Engineer: The target is a DUF2513 domain-containing protein from Pseudomonas.

Target sequence: MRRDMDLIRAIVLKLEAWHKQPSVIFIVQDIENDFPIEGFTSEEIIYHYQLIAEKGWVDTAGSTKNYRTFTFRGLTSDGHDFADSVRDDKVWSMTREGALKAGAFSIDLLSQLAKGFAKKQIENYTGITL

Starting binder sequence: SNHMTIEELLEALIDALDERRDAIEAGEEYSEELLDAILALIRMLREKGVTIYIPKDEINELLAQ

Modelled complex:
């Protein structure tokens, strides 16, 4: 299964939007109905969730080896940093185009590009060089 | 038992929830014993300071009682 950068963004932003309190663990057993992302299958969603967890962007509270069920406790600091960078559609568009032009994809490259374009967006709005 | 870790309790809970889901998808009834085990595991996790939430599931309402 190929990695999809749009799906990585969609999962992280959807998890961020979920309300959580300390020590709450979400158990999602029906991805199609309870964690749908348009254009992607439940298998694609959980596969990408596992990649996101391997990067240390989410706290799974345990194991995510199940292809139909996943657990979620919260985004980590690194997960929040990515979400903050890619929430803006203009930043995401530049990030996505930059990854395509590079001709290679990794989650680390995607994160570095997103941070770089988010920094430029701030500089354009404020006139401050960071 | 009170010596089970949060990880062990969560693994047991996921296994029990998967069994319940498989029965529902097959159009079969699942036993009261299975439901009692699920609720007990969730309560044991709560005693260790962990709250379980299962989106759009009736179990959340049973635990509120």
């Amino acid at each position: 299964m190929r990695r999809d950068m749009d799906l990585i963004r969609a999962i992280v932003l959807k998890l961020e939007a979920w309300h959580k309190q300390p020590s709450v663990i979400f158990i999602v057993q029906d991805i199609e109905n309870d964690f749908p992302i348009e254009g992607f299958t439940s298998e694609e969603i959980i596969y990408h969730y596992q990649l996101i967890a391997e990067k240390g962007w989410v706290d799974t509270a345990g194991s995510t080896k199940n292809y139909r069920t996943f657990t979620f406790r919260g985004l980590t600091s690194d997960g929040h940093d990515f979400a903050d960078s890619v929430r803006d559609d203009k930043v995401w568009s530049m990030t996505r185009e930059g990854a395509l032009k590079a001709g290679a994809f990794s989650i680390d490259l995607l994160s570095q590009l997103a941070k770089g374009f988010a920094k430029k967006q701030i500089e354009n709005y404020t006139g401050i060089t960071l | 038992s009170n010596h089970m870790t949060i990880e062990e309790l969560l693994e047991a809970l996921i296994d029990a929830l998967d069994e319940r889901r498989d029965a529902i998808e097959a159009g079969e009834e699942y036993s009261e014993e299975l439901l009692d085990a699920i609720l007990a595991l969730i309560r044991m996790l709560r005693e260790k300071g962990v709250t379980i939430y299962i989106p759009k599931d009736e179990i959340n309402e049973l635990l509120a009682q």

Analyst: All structures and binding effects here are computed predictions, not measurements.

Engineer: The first trial makes R21K and V50I in the binder. R21 hydrogen-bonds to target T69 and the backbone of Q29 and R68, while V50 rests on target I25. Does binding survive intact?

Analyst: Yes, predicted binding is about the same, so the start remains the working design. I50 still meets target I25, and K21 only leans on target Q29. Losing the hydrogen bonds may be offset by less repulsion from target R68.

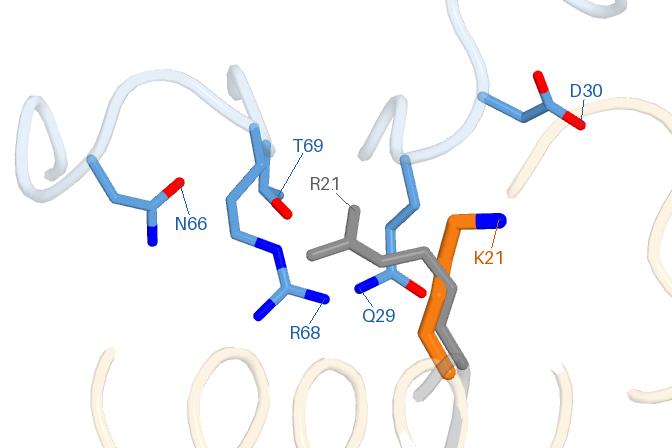
R21K, with the old side chain gray, the new one orange, and target residues including Q29, R68 and T69 blue. Only one of the repeated predictions is pictured each time, with dashes for its possible hydrogen bonds; the text goes by what most predictions agree on, which may be fewer bonds.

Engineer: Next come L13E, R21E, E25V and K56E. Besides R21's bonds, L13 touches target I27, E25 forms a salt bridge with target R68, and K56 bonds to target N33's backbone. What happens to binding?

Analyst: It likely drops sharply, and no reliable pose emerges. Placing a charge against hydrophobic target I27 is one plausible cause among the four edits.

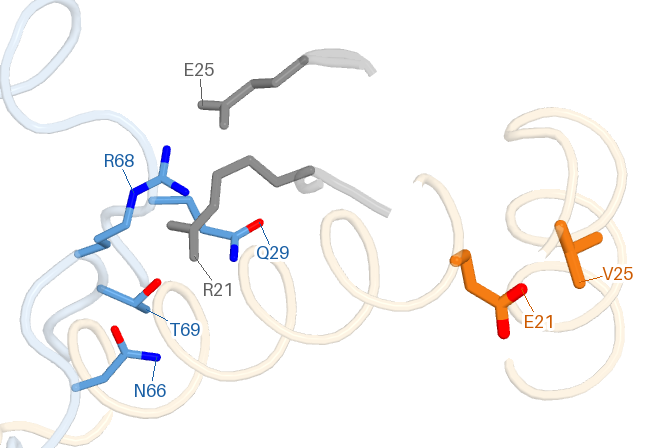
R21E and E25V laid onto the earlier design's pose, near target Q29 and R68.

Engineer: Binder L10 sits against target I27, A61 and T71, and D18 hydrogen-bonds to target Q29, N66 and T69. Should I prioritize L10M with D18Y?

Analyst: No, predicted binding falls steeply. M10 shifts to target I25, Y18 merely rests on target N66, and binder L17 and R21 each lose a hydrogen bond. Dismantling that polar network probably hurts, though neither edit is isolated.

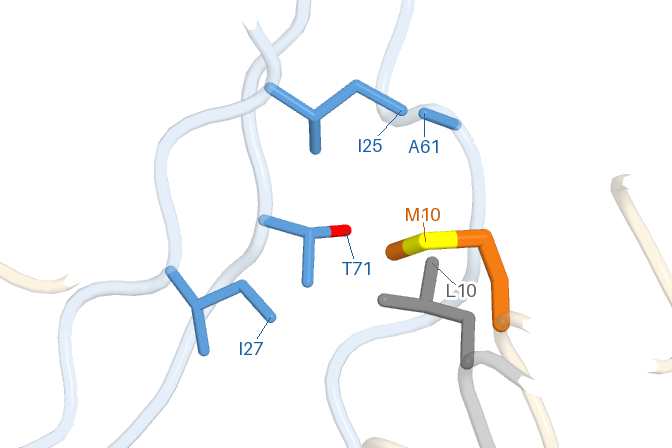
L10M beside target I25, I27, A61 and T71.

Engineer: Binder strand residue T51 pairs its backbone with target S23 and I25 and touches V24. Tag T51E as better, worse or tie.

Analyst: A predicted tie, so it isn't kept. E51 makes the same contacts, presumably because glutamate can maintain the same backbone pairing.

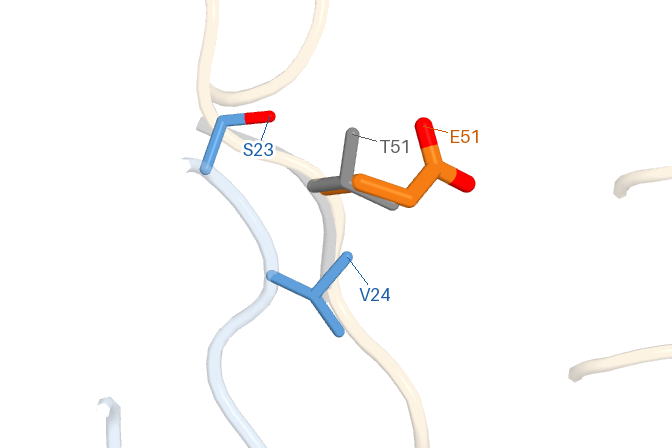
T51E beside target S23 and V24.

Engineer: The neighboring binder residue, I52, lies against target I25 and I27. Does binding survive T51L with I52W?

Analyst: No, it is predicted to weaken. L51 loses the backbone bond to target S23, and W52 loses target I27. Either edit may unseat the strand.

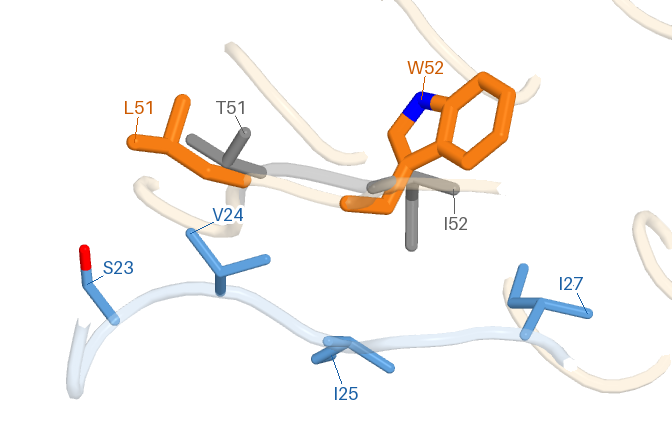
T51L and I52W with target S23, V24, I25 and I27.

Engineer: Binder Y53 pairs its backbone with target I25 and I27 and contacts F26, while P55 touches target D34. What happens when Y53F and P55D join R21N and I52W?

Analyst: Binding likely goes far down, with no dependable pose. D55 could repel target D34 and W52 could crowd the strand, but the effects can't be separated.

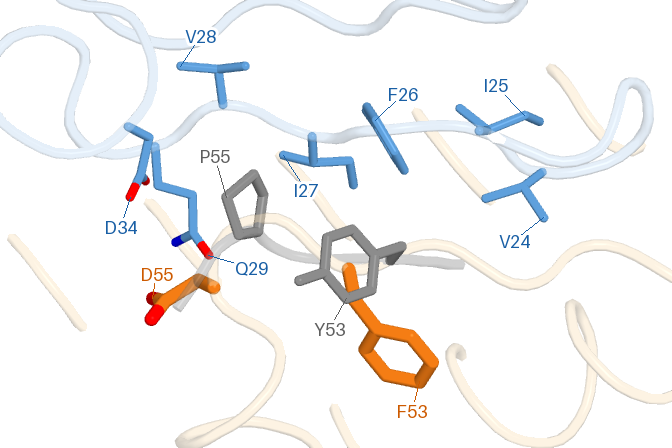
Y53F and P55D near target F26, I27 and D34.

Engineer: Should I prioritize V50I, I52K, Y53K and K56E? The old residues run along target I25, F26, I27 and N33.

Analyst: No, expected binding is far weaker, and the binder's placement is uncertain. Two lysines probably suit that hydrophobic stretch poorly, though the other edits may contribute.

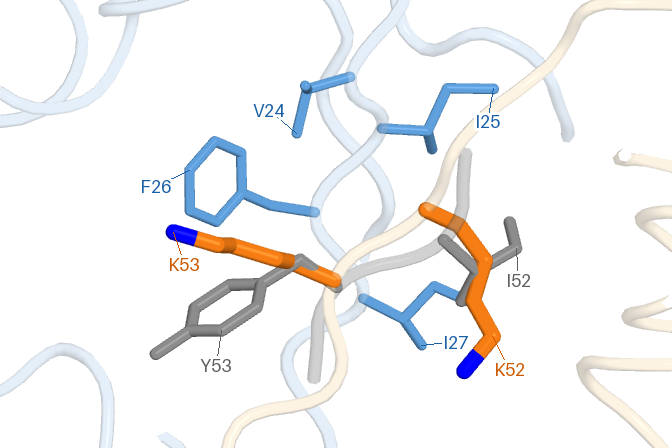
Y53K and I52K against target V24, I25, F26 and I27.

Engineer: Now take L13M, R21Q, G49T and T51W. Binder G49 grazes target S23, and the others contact target I27, the Q29 region and the strand edge, respectively. Better, worse or tie?

Analyst: Worse, by prediction. M13 keeps target I27, while T49 finds no lasting partner. Q21 loses arginine's hydrogen bonds, W51 the bond to target S23, and binder D18 its bond to target Q29. Those losses may add up.

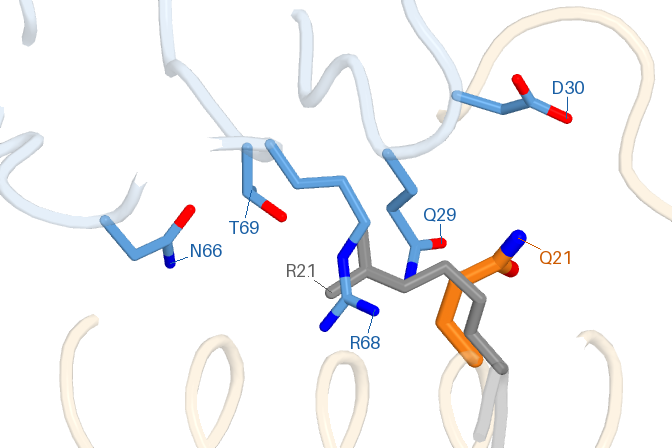
R21Q near target Q29, R68 and T69.

Engineer: I14, on the binder's first helix, touches target T71. Does binding survive I14V?

Analyst: Yes, and it is predicted to improve, so V14 enters the working design. It contacts target I27 and T69 instead. Being one carbon smaller may let the helix settle more snugly.

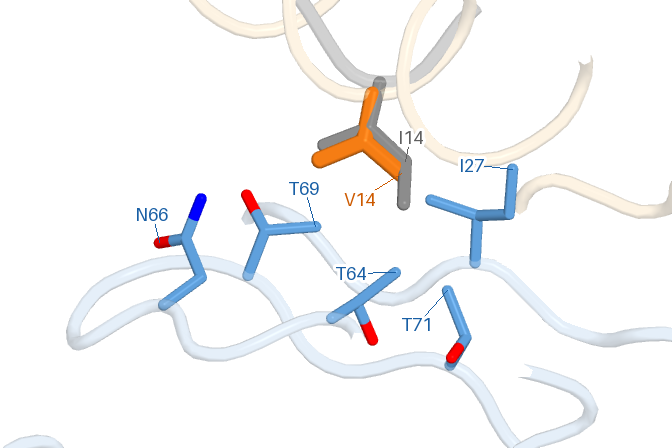
I14V among target I27, T69 and T71.

Engineer: Binder R21 still bonds to target Q29, R68 and T69. What happens with R21N alone?

Analyst: Binding likely goes down. N21 bonds only to target Q29, and binder L17 and D18 lose their bonds to that residue. Asparagine seems too short to preserve the arrangement.

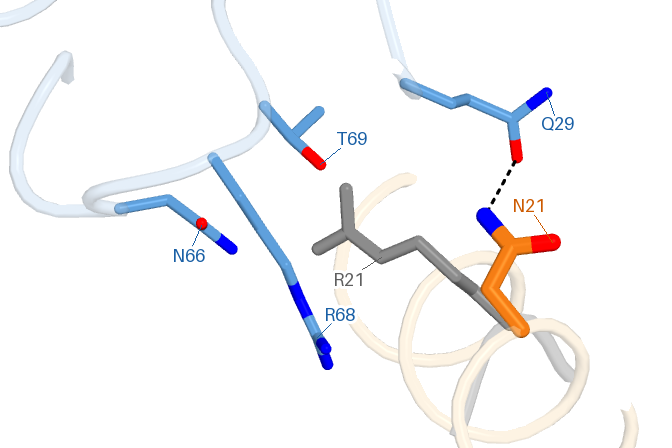
R21N near target Q29, R68 and T69.

Engineer: Binder loop residue I54 just brushes target I27. Should I prioritize I54V?

Analyst: No particular reason to; predicted binding is about level, and I54 stays. V54 is equally peripheral, which may explain the tolerance, although binder K56 loses a salt bridge to target D34.

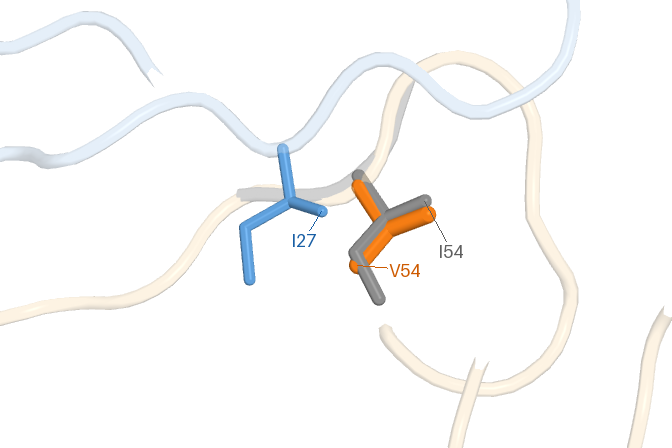
I54V beside target I27.

Engineer: Binder L13 presses on that same target I27. How would you tag L13K?

Analyst: Far worse in the prediction, without a trustworthy pose. Both charges tried here accompany large losses, whereas methionine keeps the contact, suggesting that this position needs a hydrophobic side chain.

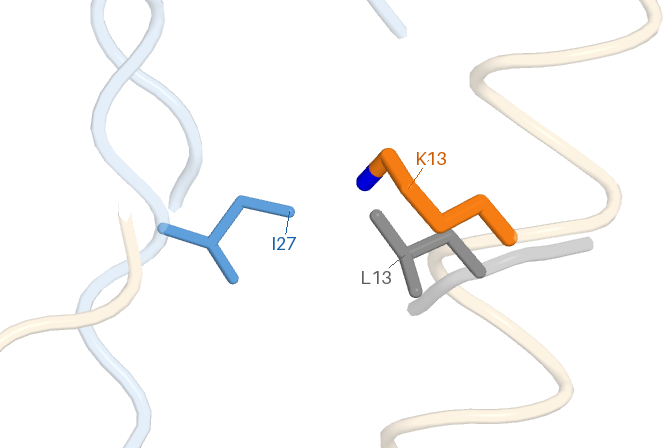
L13K beside target I27.

Engineer: This trial pairs R21K with T51E. Binder R21 bonds around target Q29 but sits near positively charged R68, and T51 pairs with target S23 and I25. Does binding survive?

Analyst: Yes, modelled binding improves, and both edits join the working design. K21 bonds to target Q29's backbone without crowding R68, and E51 keeps the strand pairing. Reduced repulsion may help, but both edits appear in earlier ties, so neither gets sole credit.

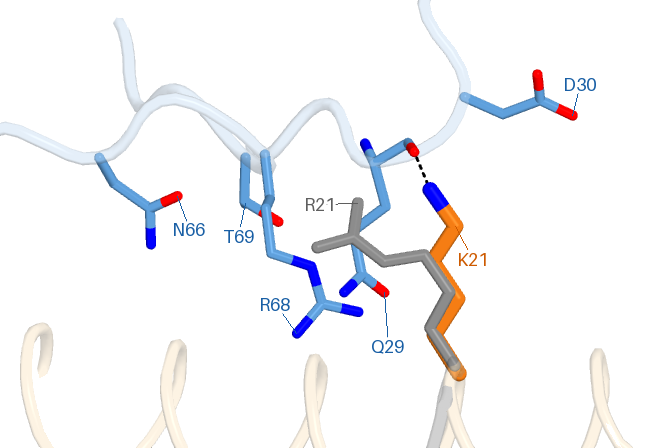
R21K with target Q29, D30 and R68.

Engineer: Binder L10 now contacts target I25, I27, A61, S63 and T71. L17 touches target I27 and makes a backbone hydrogen bond to Q29. What happens with L10G and L17F?

Analyst: Binding likely plunges, and no pose is convincing. Glycine may leave a cavity and loosen the helix, while phenylalanine may be too bulky.

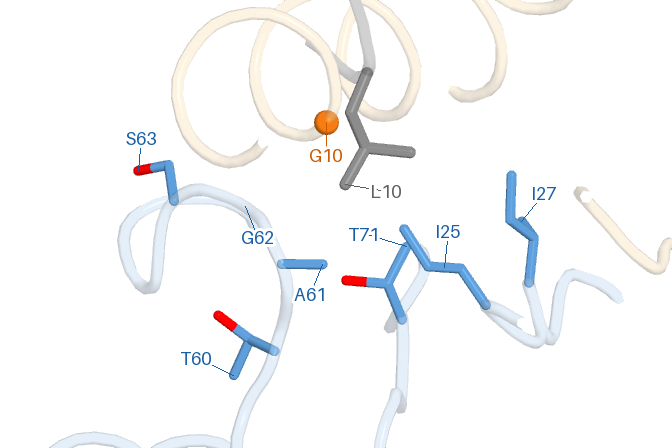
L10G among target I25, I27, A61 and T71.

Engineer: Binder V50 still rests on target I25. Should I prioritize V50I alone?

Analyst: No, predicted binding falls. I50 touches the same residue, so the contacts don't explain the loss.

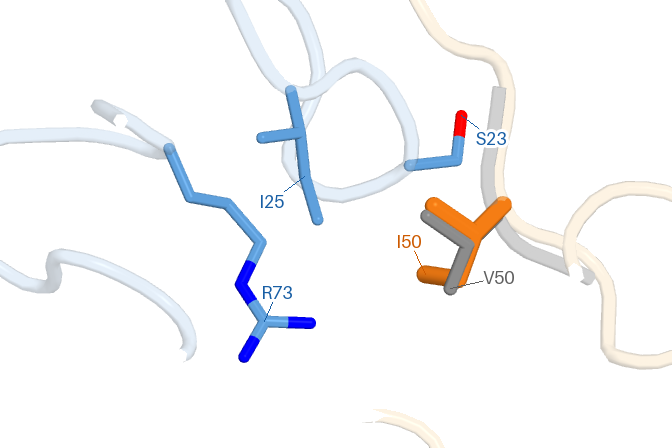
V50I near target S23, I25 and R73.

Engineer: Binder E51 pairs with target S23 and I25 and touches V24. Is E51M better, worse or a tie?

Analyst: Worse, as computed. M51 loses the backbone bond to target S23, as leucine and tryptophan do. Threonine and glutamate keep it, so a polar side chain may help hold this end of the strand.

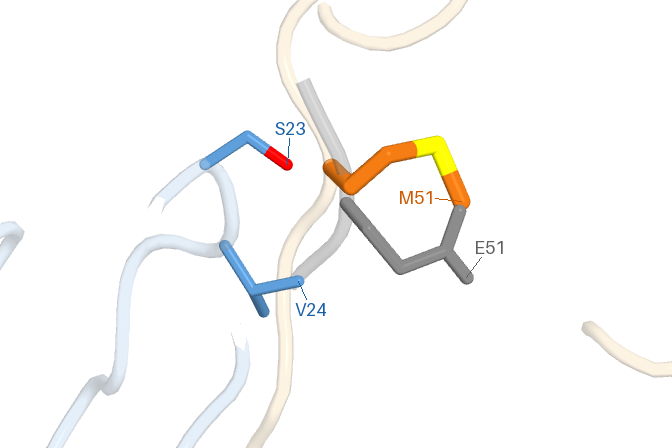
E51M beside target S23 and V24.

Engineer: Binder I52 spans target I25 and I27. Does binding survive I52Q?

Analyst: No, it is predicted to weaken greatly, leaving no reliable pose. With lysine and tryptophan also in losing variants, the site probably needs both hydrophobicity and moderate size.

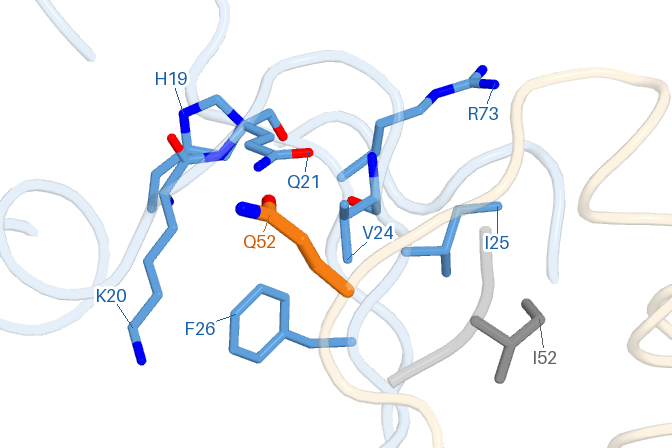
I52Q laid onto the earlier design's pose, near target V24, I25 and F26.

Engineer: Binder L17 meets target I27 and Q29, while K56 bonds to target N33 and pairs with D34. What happens with L17F and K56R?

Analyst: Binding likely goes far down. Yet F17 keeps leucine's contacts, and R56 forms salt bridges with target D30 and D34, so the contacts offer no explanation. L17F features in two large losses, but never alone.

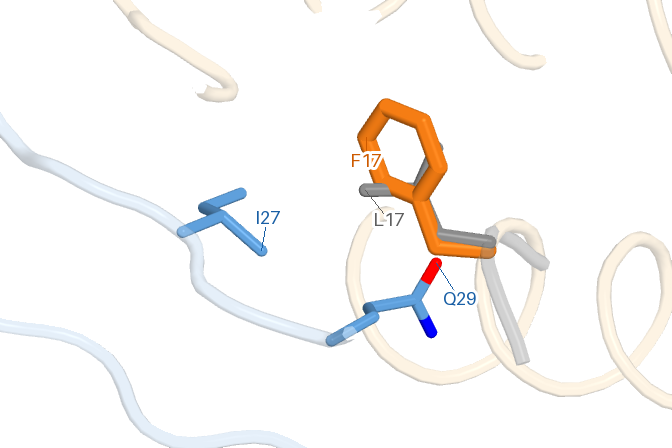
L17F beside target I27 and Q29.

Engineer: Should I prioritize E7P, L10T, V50I and K56G? Binder E7 touches target G62, L10 covers the patch around target I27 and A61, V50 meets target I25, and K56 holds target N33 and D34.

Analyst: Yes, predicted binding rises, and all four enter the working design. P7 lies against target A61 and G62, I50 against target S23 and I25, and binder P55 gains target V28. T10 and G56 make only glancing contact. Proline, often tolerated near a helix's start, may combine with the smaller residues to reseat the binder, but no edit can be singled out.

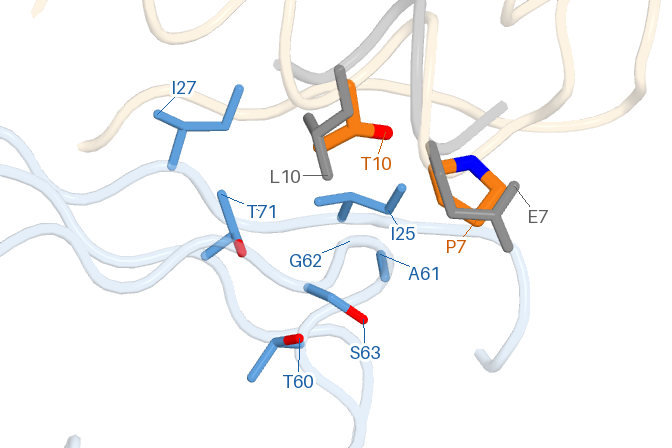
L10T and E7P near target I25, A61, G62 and T71.

Engineer: Which design is best overall?

Analyst: The one carrying E7P, L10T, I14V, R21K, V50I, T51E and K56G. It is predicted to bind far better than the start, with a confidently modelled interface.

Final sequence: SNHMTIPELTEALVDALDERKDAIEAGEEYSEELLDAILALIRMLREKGIEIYIPGDEINELLAQ

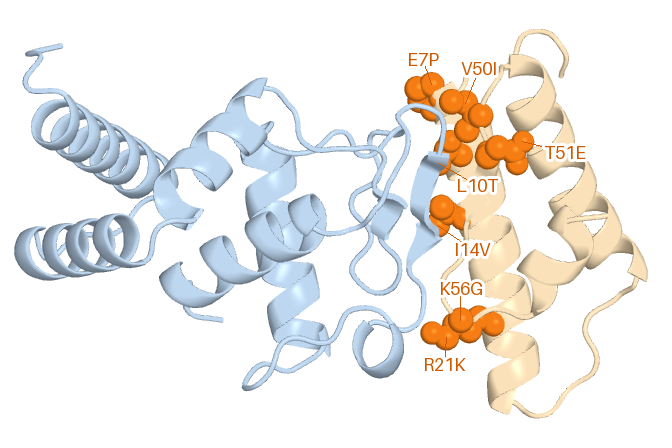
The whole final complex, with the target pale blue, the binder pale orange, and side chains that differ from the start as orange spheres.

Engineer: What does this target want from a binder?

Analyst: The predictions favor moderately sized hydrophobic side chains over target I25 and I27, supplied by binder L13, V14, L17 and I52. Alongside them, binder positions 51 and 53 pair their backbones with the target's strand, with polar glutamate or threonine at 51 and tyrosine at 53 against target F26.

On the polar side, the favored design keeps binder D18 bonded to target Q29, N66 and T69, and D22 paired with target R68. A long, basic side chain suits binder position 21. Proline at 7, threonine at 10, isoleucine at 50 and glycine at 56 are supported only as a set, and V50I alone is unfavorable.

The predictions argue most strongly against charge at binder position 13 and polar residues at 52. They also disfavor asparagine at 21 and greasy side chains at 51. Aromatic rings at 17, 18 and 52 look risky too, though that evidence comes only from combined edits.